Researcher: A binder at this site has to bury a few greasy side chains scattered among the acids and bases of a helical surface, where covering an unpaired charge is costly. The target is a bacterial MSMEG_0570 family protein, and the binder is a nanobody, each numbered sequentially along its chain.

Target: MPEINFKIQWPDGKQETCYSPSLVVKKYFESGECYTVSDFVARSREALTIASDRVQAKYGFPCSRAIGQLQRIETTAKRYDASSDKQVTFLGFE

Starting nanobody: QVQLQESGGGLEQAGDSLRLSCAASGLTSSRHPGGWFRQAPGKEREFVAYIGGFVDSTYYTNSVKGRFTISRDNAKNTVYLQMNSLKPEDTAVYYCARDMEFYPHTGEAIVAYWGQGTQVTVSS

Predicted starting complex, target first:
Amino acid sequence: MPEINFKIQWPDGKQETCYSPSLVVKKYFESGECYTVSDFVARSREALTIASDRVQAKYGFPCSRAIGQLQRIETTAKRYDASSDKQVTFLGFE
Amino acid sequence: QVQLQESGGGLEQAGDSLRLSCAASGLTSSRHPGGWFRQAPGKEREFVAYIGGFVDSTYYTNSVKGRFTISRDNAKNTVYLQMNSLKPEDTAVYYCARDMEFYPHTGEAIVAYWGQGTQVTVSS
């Protein structure tokens, strides 16, 4: 099952390389686009949950790496108010 | 406060169609996932249909595939279930669900908001 990484820049300028065990994440993001932090988290949750489910369907186990990636995104997002206009920049896929 | 209101339930004959609606208020975004679950008397609540918030990926339990269609109207913050070719075994209370982590292959979900339910009864 093809996996993919994607790179983002948080509103404070820090960049993070994120992991997905499935190409389904490509449906959720466009390279060069900006998303509010809350929008980015919501998209990430939907994408990574489905990606983990695809792993579970094929191999019998959830993808701990995908679940961990979502948890890290959610934890970092807590630095920002839910109503914030601050944005995450989606830099692209690798 | 988030509130979900189902409507459109009723008594129908086998072979008829019915459309359920689930209007949401208090959600900060209309882009949350939506779903329908149902509970027949004496049975556990079961998954019926799911639609993604950002991608229109849909999933259905096997017994309703080809007969039921989930859709949404983001402007109205409303999720619909079109139920065609109704069968007596579709008789249940139908619950709207919004904002969930959904696992399509098992039908399991972690649901943030549930509706109060609407009765659908199908006579033979």

Modeller: The structures and outcomes here are all computed, not measured. At the start, the binder's CDR2 loop sits against the target's Y28 and E46, while CDR3 lies along the target's T49, D53 and A57.

Researcher: What do F54P and P104L do?

Modeller: The pair is predicted to be harmful, leaving no reliable pose. In CDR2, F54 packs against the target's Y28, A42, R43 and E46 and hydrogen-bonds to E46 through its backbone. Proline lacks both the aromatic ring and the backbone NH, a plausible cause, though the CDR3 swap beside the target's D53 may contribute.

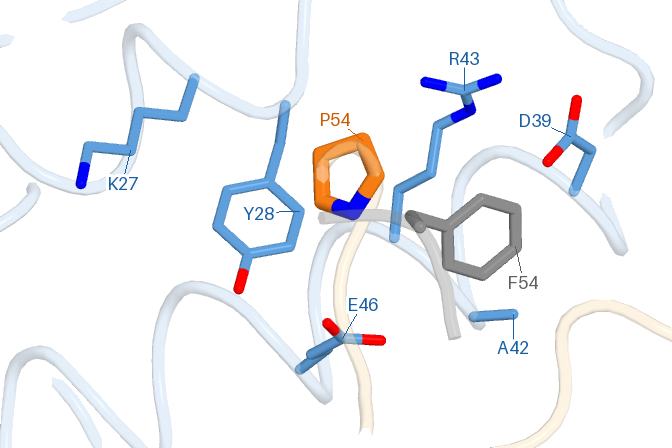
F54P near the target's Y28, A42, R43 and E46, with the old side chain gray, the new one orange and target residues blue. Here and below, any dashes link polar atoms that lie close in one sampled model; the text counts only contacts that most of the models share.

Researcher: How about Y50H with E101A?

Modeller: They are predicted to be harmless, with no clear gain, so the starting sequence remains the working design. Alanine removes a like charge near the target's E74 but gives up packing on R45, effects that may cancel. Histidine loses Y50's faint contact with the target's E46, and the binder's F54 also stops packing there.

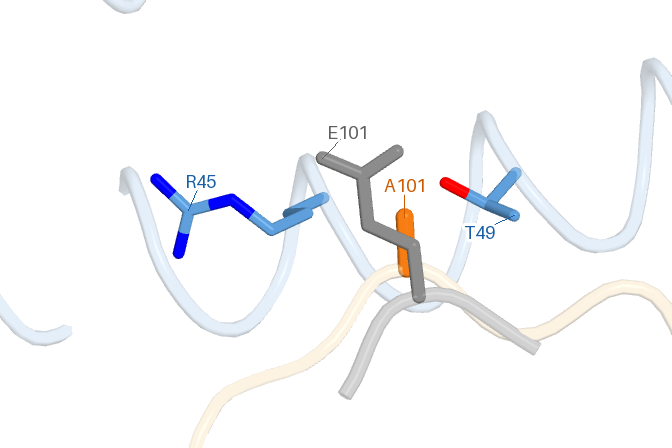
E101A with the target's R45 and T49.

Researcher: And S57I with P104F?

Modeller: This variant comes out ahead in the prediction and becomes the working design. Serine made no lasting contact, whereas isoleucine grazes the target's V24, K27, Y28 and I50. Phenylalanine extends proline's packing on the target's D53 to R54 and A57, and adds a backbone hydrogen bond to D53. Either swap could help by burying more nonpolar surface.

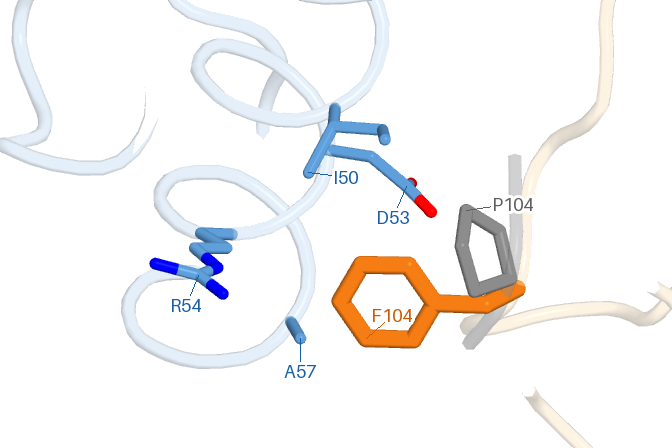
P104F with the target's D53, R54 and A57.

Researcher: What happens with G53A, Y103F and F104L?

Modeller: They fall far behind in the prediction, and the pose becomes uncertain. G53 hydrogen-bonds through its backbone to the target's E46, where even a methyl group might crowd it. The other swaps remove a hydroxyl from the ring on the target's T49 and the aromatic ring over R54. The blame can't be divided.

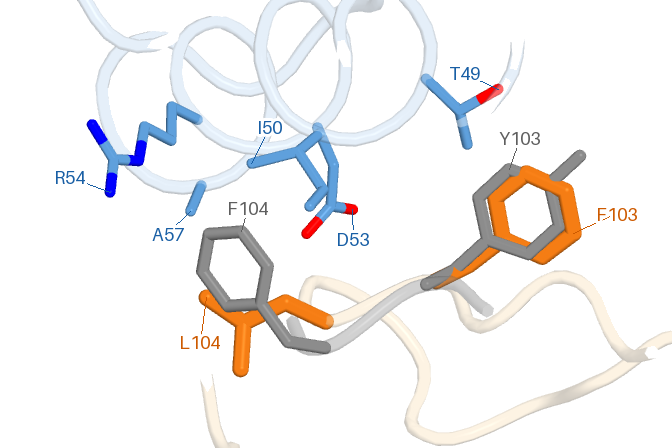
F104L and Y103F near the target's T49, D53 and R54.

Researcher: What about I57R and F104R?

Modeller: These are predicted to be very harmful, with no dependable placement. Both replace hydrophobic contacts with positive charge, near the target's K27 and R54 respectively, so repulsion is possible.

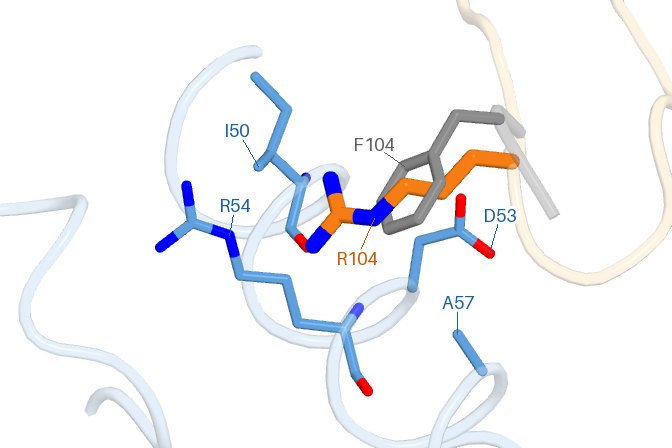
F104R near the target's D53, R54 and A57.

Researcher: And V55D with F104K?

Modeller: That variant lands well behind in the prediction, without a settled pose. Aspartate might pair with the target's K27, and lysine with D53. But V55 packs on the target's K27 and Y28, and F104 on D53, R54 and A57, so the swaps probably sacrifice useful nonpolar cover.

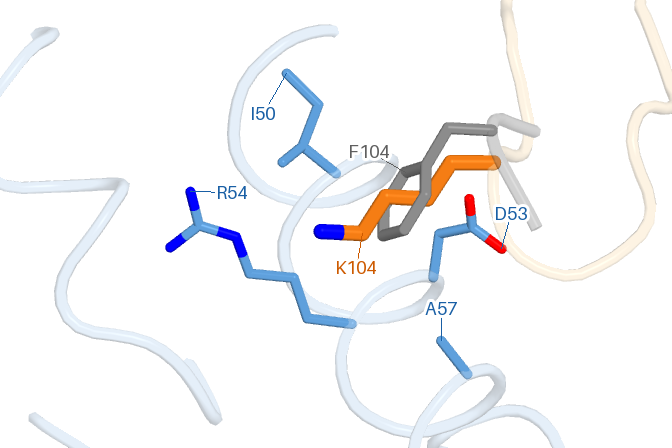
F104K beside the target's D53 and R54.

Researcher: How do P33H, Y59V and H105V fare?

Modeller: The set is predicted to be strongly harmful, and no clear binding mode emerges. H105 hydrogen-bonds to the target's D53 and Q56, which valine's side chain cannot do. That is a likely cost, though P33 in CDR1 and Y59 in CDR2 also touch the target lightly.

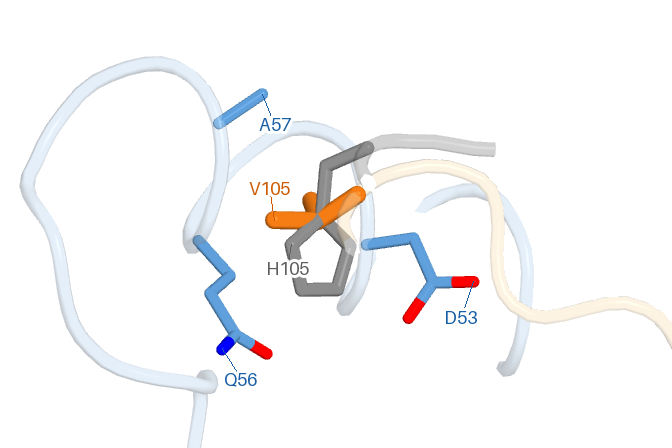
H105V with the target's D53, Q56 and A57.

Researcher: What of G52H and I57Y?

Modeller: They come out far behind in the prediction, with no trustworthy pose. G52 just reaches the target's E46, and I57 brushes Y28 and I50. Rings at these CDR2 positions may need more room than there is.

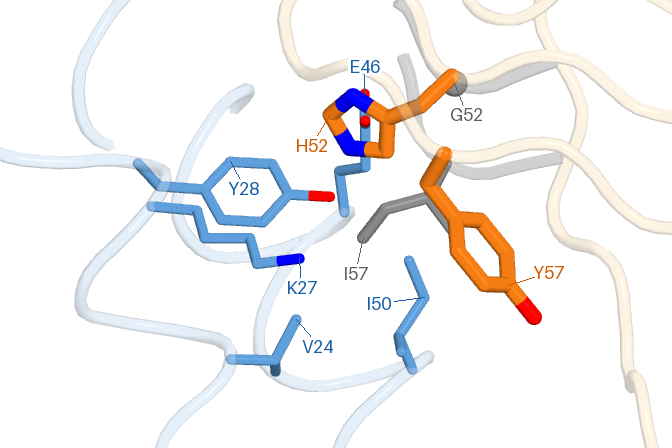
I57Y and G52H near the target's Y28, E46 and I50.

Researcher: And G52V with F104S?

Modeller: This pairing is predicted to be very harmful, and its placement is unresolved. Valine adds branching close to the target's E46, while serine is probably too small to cover R54 and A57 as phenylalanine does.

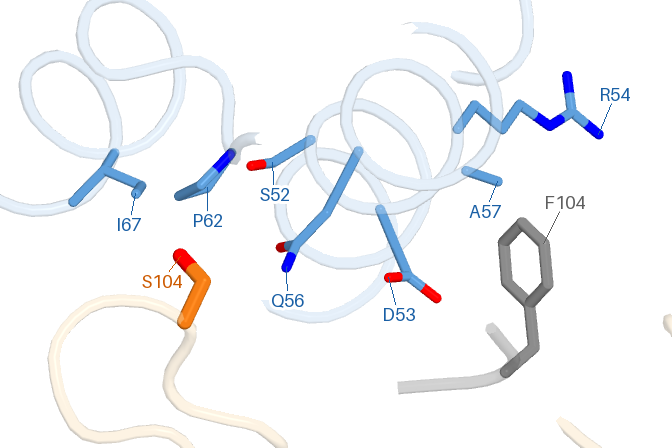
F104S near the target's D53, R54 and A57.

Researcher: What about G52D, F54L and E101Y?

Modeller: The prediction puts them far behind, with no convincing pose. Aspartate brings an acid near the target's E46, and leucine replaces the flat ring against Y28 and R43. E101 only skims the target's T49 at this stage, so tyrosine's part is hard to judge.

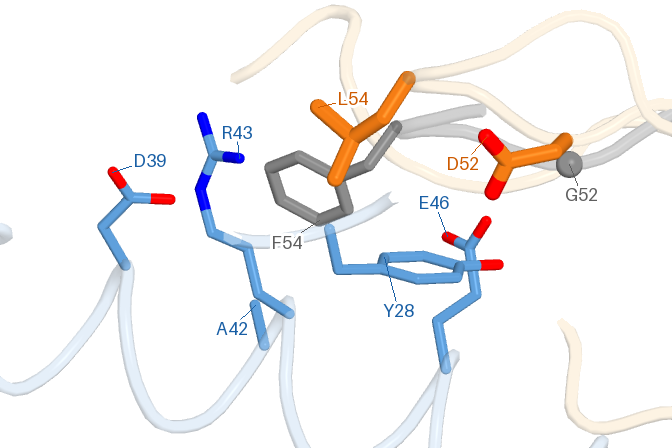
F54L and G52D near the target's Y28, R43 and E46.

Researcher: How does D99E with T106G do?

Modeller: It is predicted to be helpful, and both CDR3 swaps join the working design. The contacts don't explain why. Neither acid at 99 holds a target contact, and glycine only grazes the target's D53 and Q56, which threonine did not reach. F104 even loses its packing, and E101 again approaches the target's E74. Glycine may let the loop bend more comfortably.

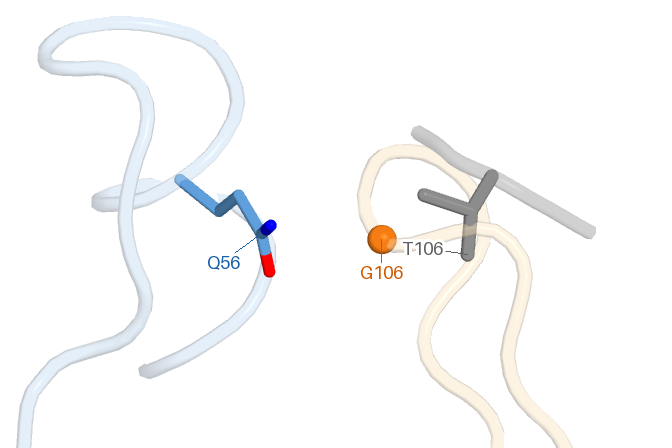
T106G with the target's Q56.

Researcher: And Y59E with F102T?

Modeller: The variant ends up far behind in the prediction. Glutamate trades light contact with the target's I50 and D53 for a salt bridge to R54, and threonine grazes T49 and D53. Meanwhile the binder's Y103 shifts from the target's T49 to S52, and H105 stops packing on Q56. The salt bridge apparently can't compensate for losing the rings and rearranging CDR3.

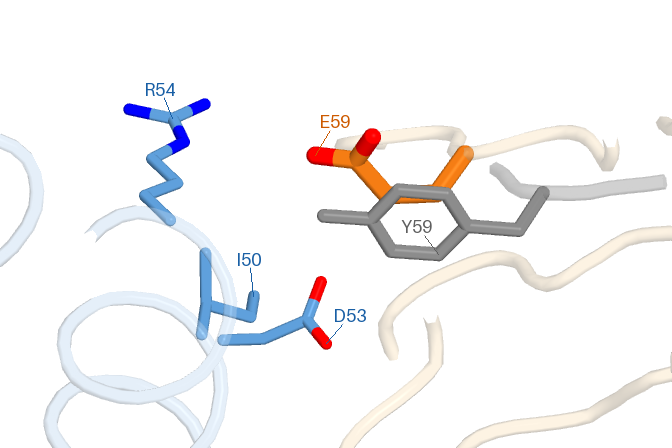
Y59E with the target's I50, D53 and R54.

Researcher: What do G53R and Y103R give?

Modeller: They are predicted to be severely harmful, leaving the pose in doubt. Arginine might seem suited to the target's E46 or D53. However, it adds bulk where G53's backbone bonds to E46, and it replaces the ring packed on T49.

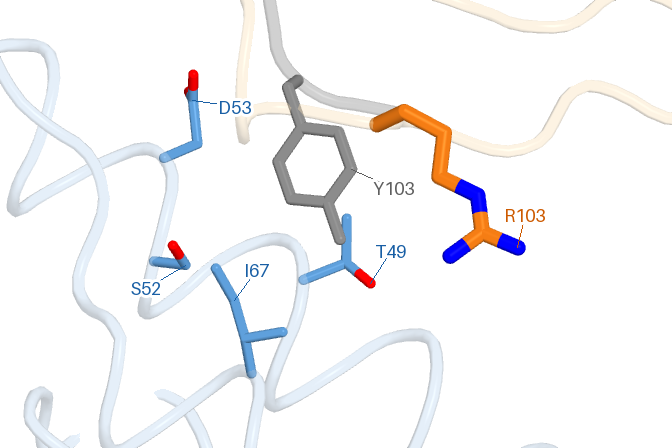
Y103R near the target's T49 and D53.

Researcher: How about Y50I, F54T and G106F?

Modeller: These trail far behind in the prediction, with no firm pose. Threonine probably can't fill F54's place among the target's Y28, A42 and R43. Removing the tyrosine near the target's I50 or adding a ring near Q56 could also hurt.

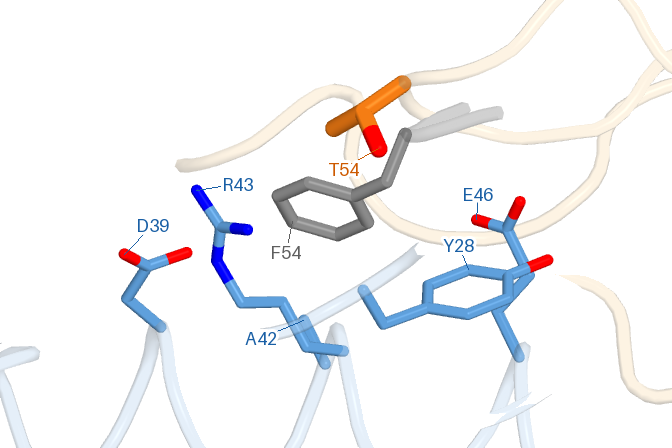
F54T near the target's Y28, A42 and R43.

Researcher: And Y50F with G106S?

Modeller: Together they are predicted to be very harmful. Y50's light contacts with the target's E46 and I50 disappear, as do G106's with D53 and Q56. The binder's V55 also loses a backbone hydrogen bond to the target's E46, although F104 regains its packing. That lost bond may matter, but the contacts only partly explain so large a drop.

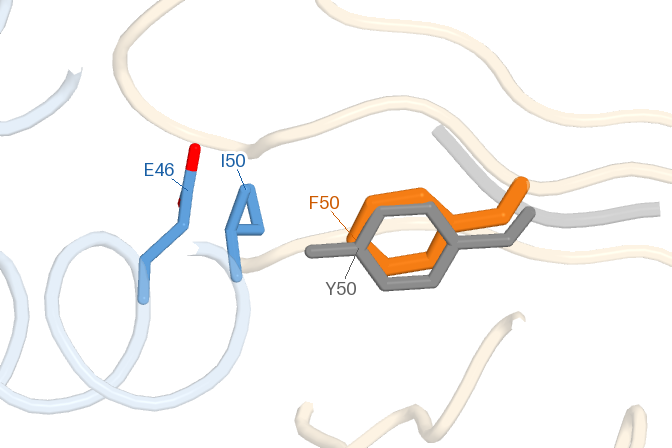
Y50F with the target's E46 and I50.

Researcher: What about M100F, F102R and Y103F?

Modeller: This variant comes out ahead in the prediction and becomes the working design. F100 brushes the target's R45 and T49, where methionine had no steady contact. R102 packs on the target's I67, presumably through its hydrocarbon stem, and F103 covers D53 as well as T49. E99 gains a salt bridge to the target's R45, while E101 stops packing there and F104 loses its backbone bond to D53. No single swap can take the credit, but Y103F is evidently tolerated here.

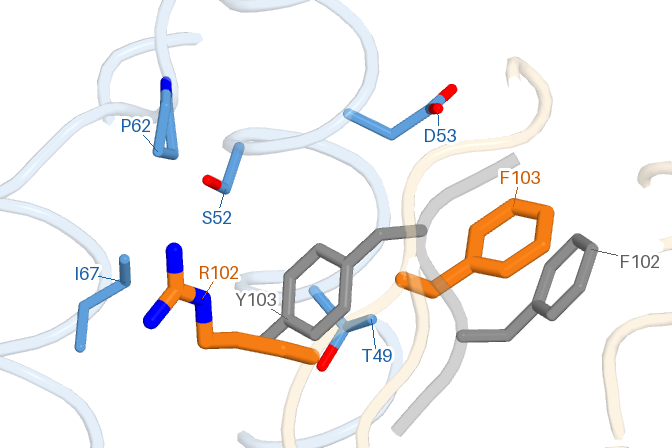
Y103F and F102R with the target's T49, D53 and I67.

Researcher: Which design is best overall?

Modeller: The one carrying S57I, D99E, M100F, F102R, Y103F, P104F and T106G. It comes out far ahead of the start in the prediction, with moderate confidence in its interface.

Final nanobody: QVQLQESGGGLEQAGDSLRLSCAASGLTSSRHPGGWFRQAPGKEREFVAYIGGFVDITYYTNSVKGRFTISRDNAKNTVYLQMNSLKPEDTAVYYCAREFERFFHGGEAIVAYWGQGTQVTVSS

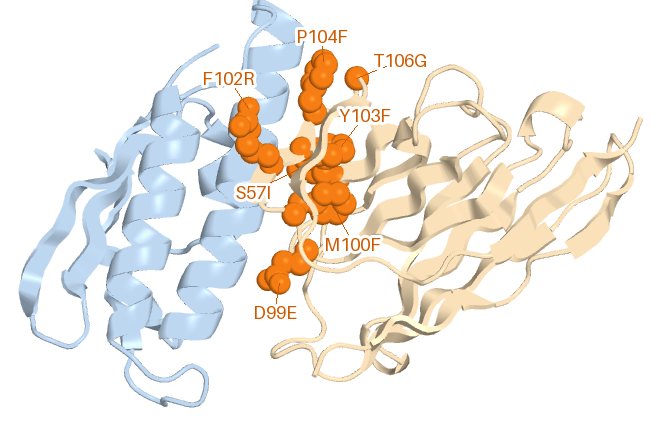
The final complex, with the target pale blue, the binder pale orange and changed side chains as orange spheres.

Researcher: So what does this target want from a binder?

Modeller: The predictions favor a CDR2 with glycines at 52 and 53, an aromatic F54 against the target's Y28, A42 and R43, and backbone hydrogen bonds to E46. Hydrophobic V55 covers the target's K27 and Y28, while Y50 and I57 cover its I50. In CDR3, they favor rings at 103 and 104 along the target's T49 to A57, H105 hydrogen-bonding to D53, and a small G106. E99 pairs with the target's R45, and R102 rests on I67.

They disfavor bulk at those glycines, smaller replacements for F54 or F104, and charges at binder positions 55, 57, 103 and 104, even with an opposite charge nearby. Since the swaps all come in groups, each preference remains an inference.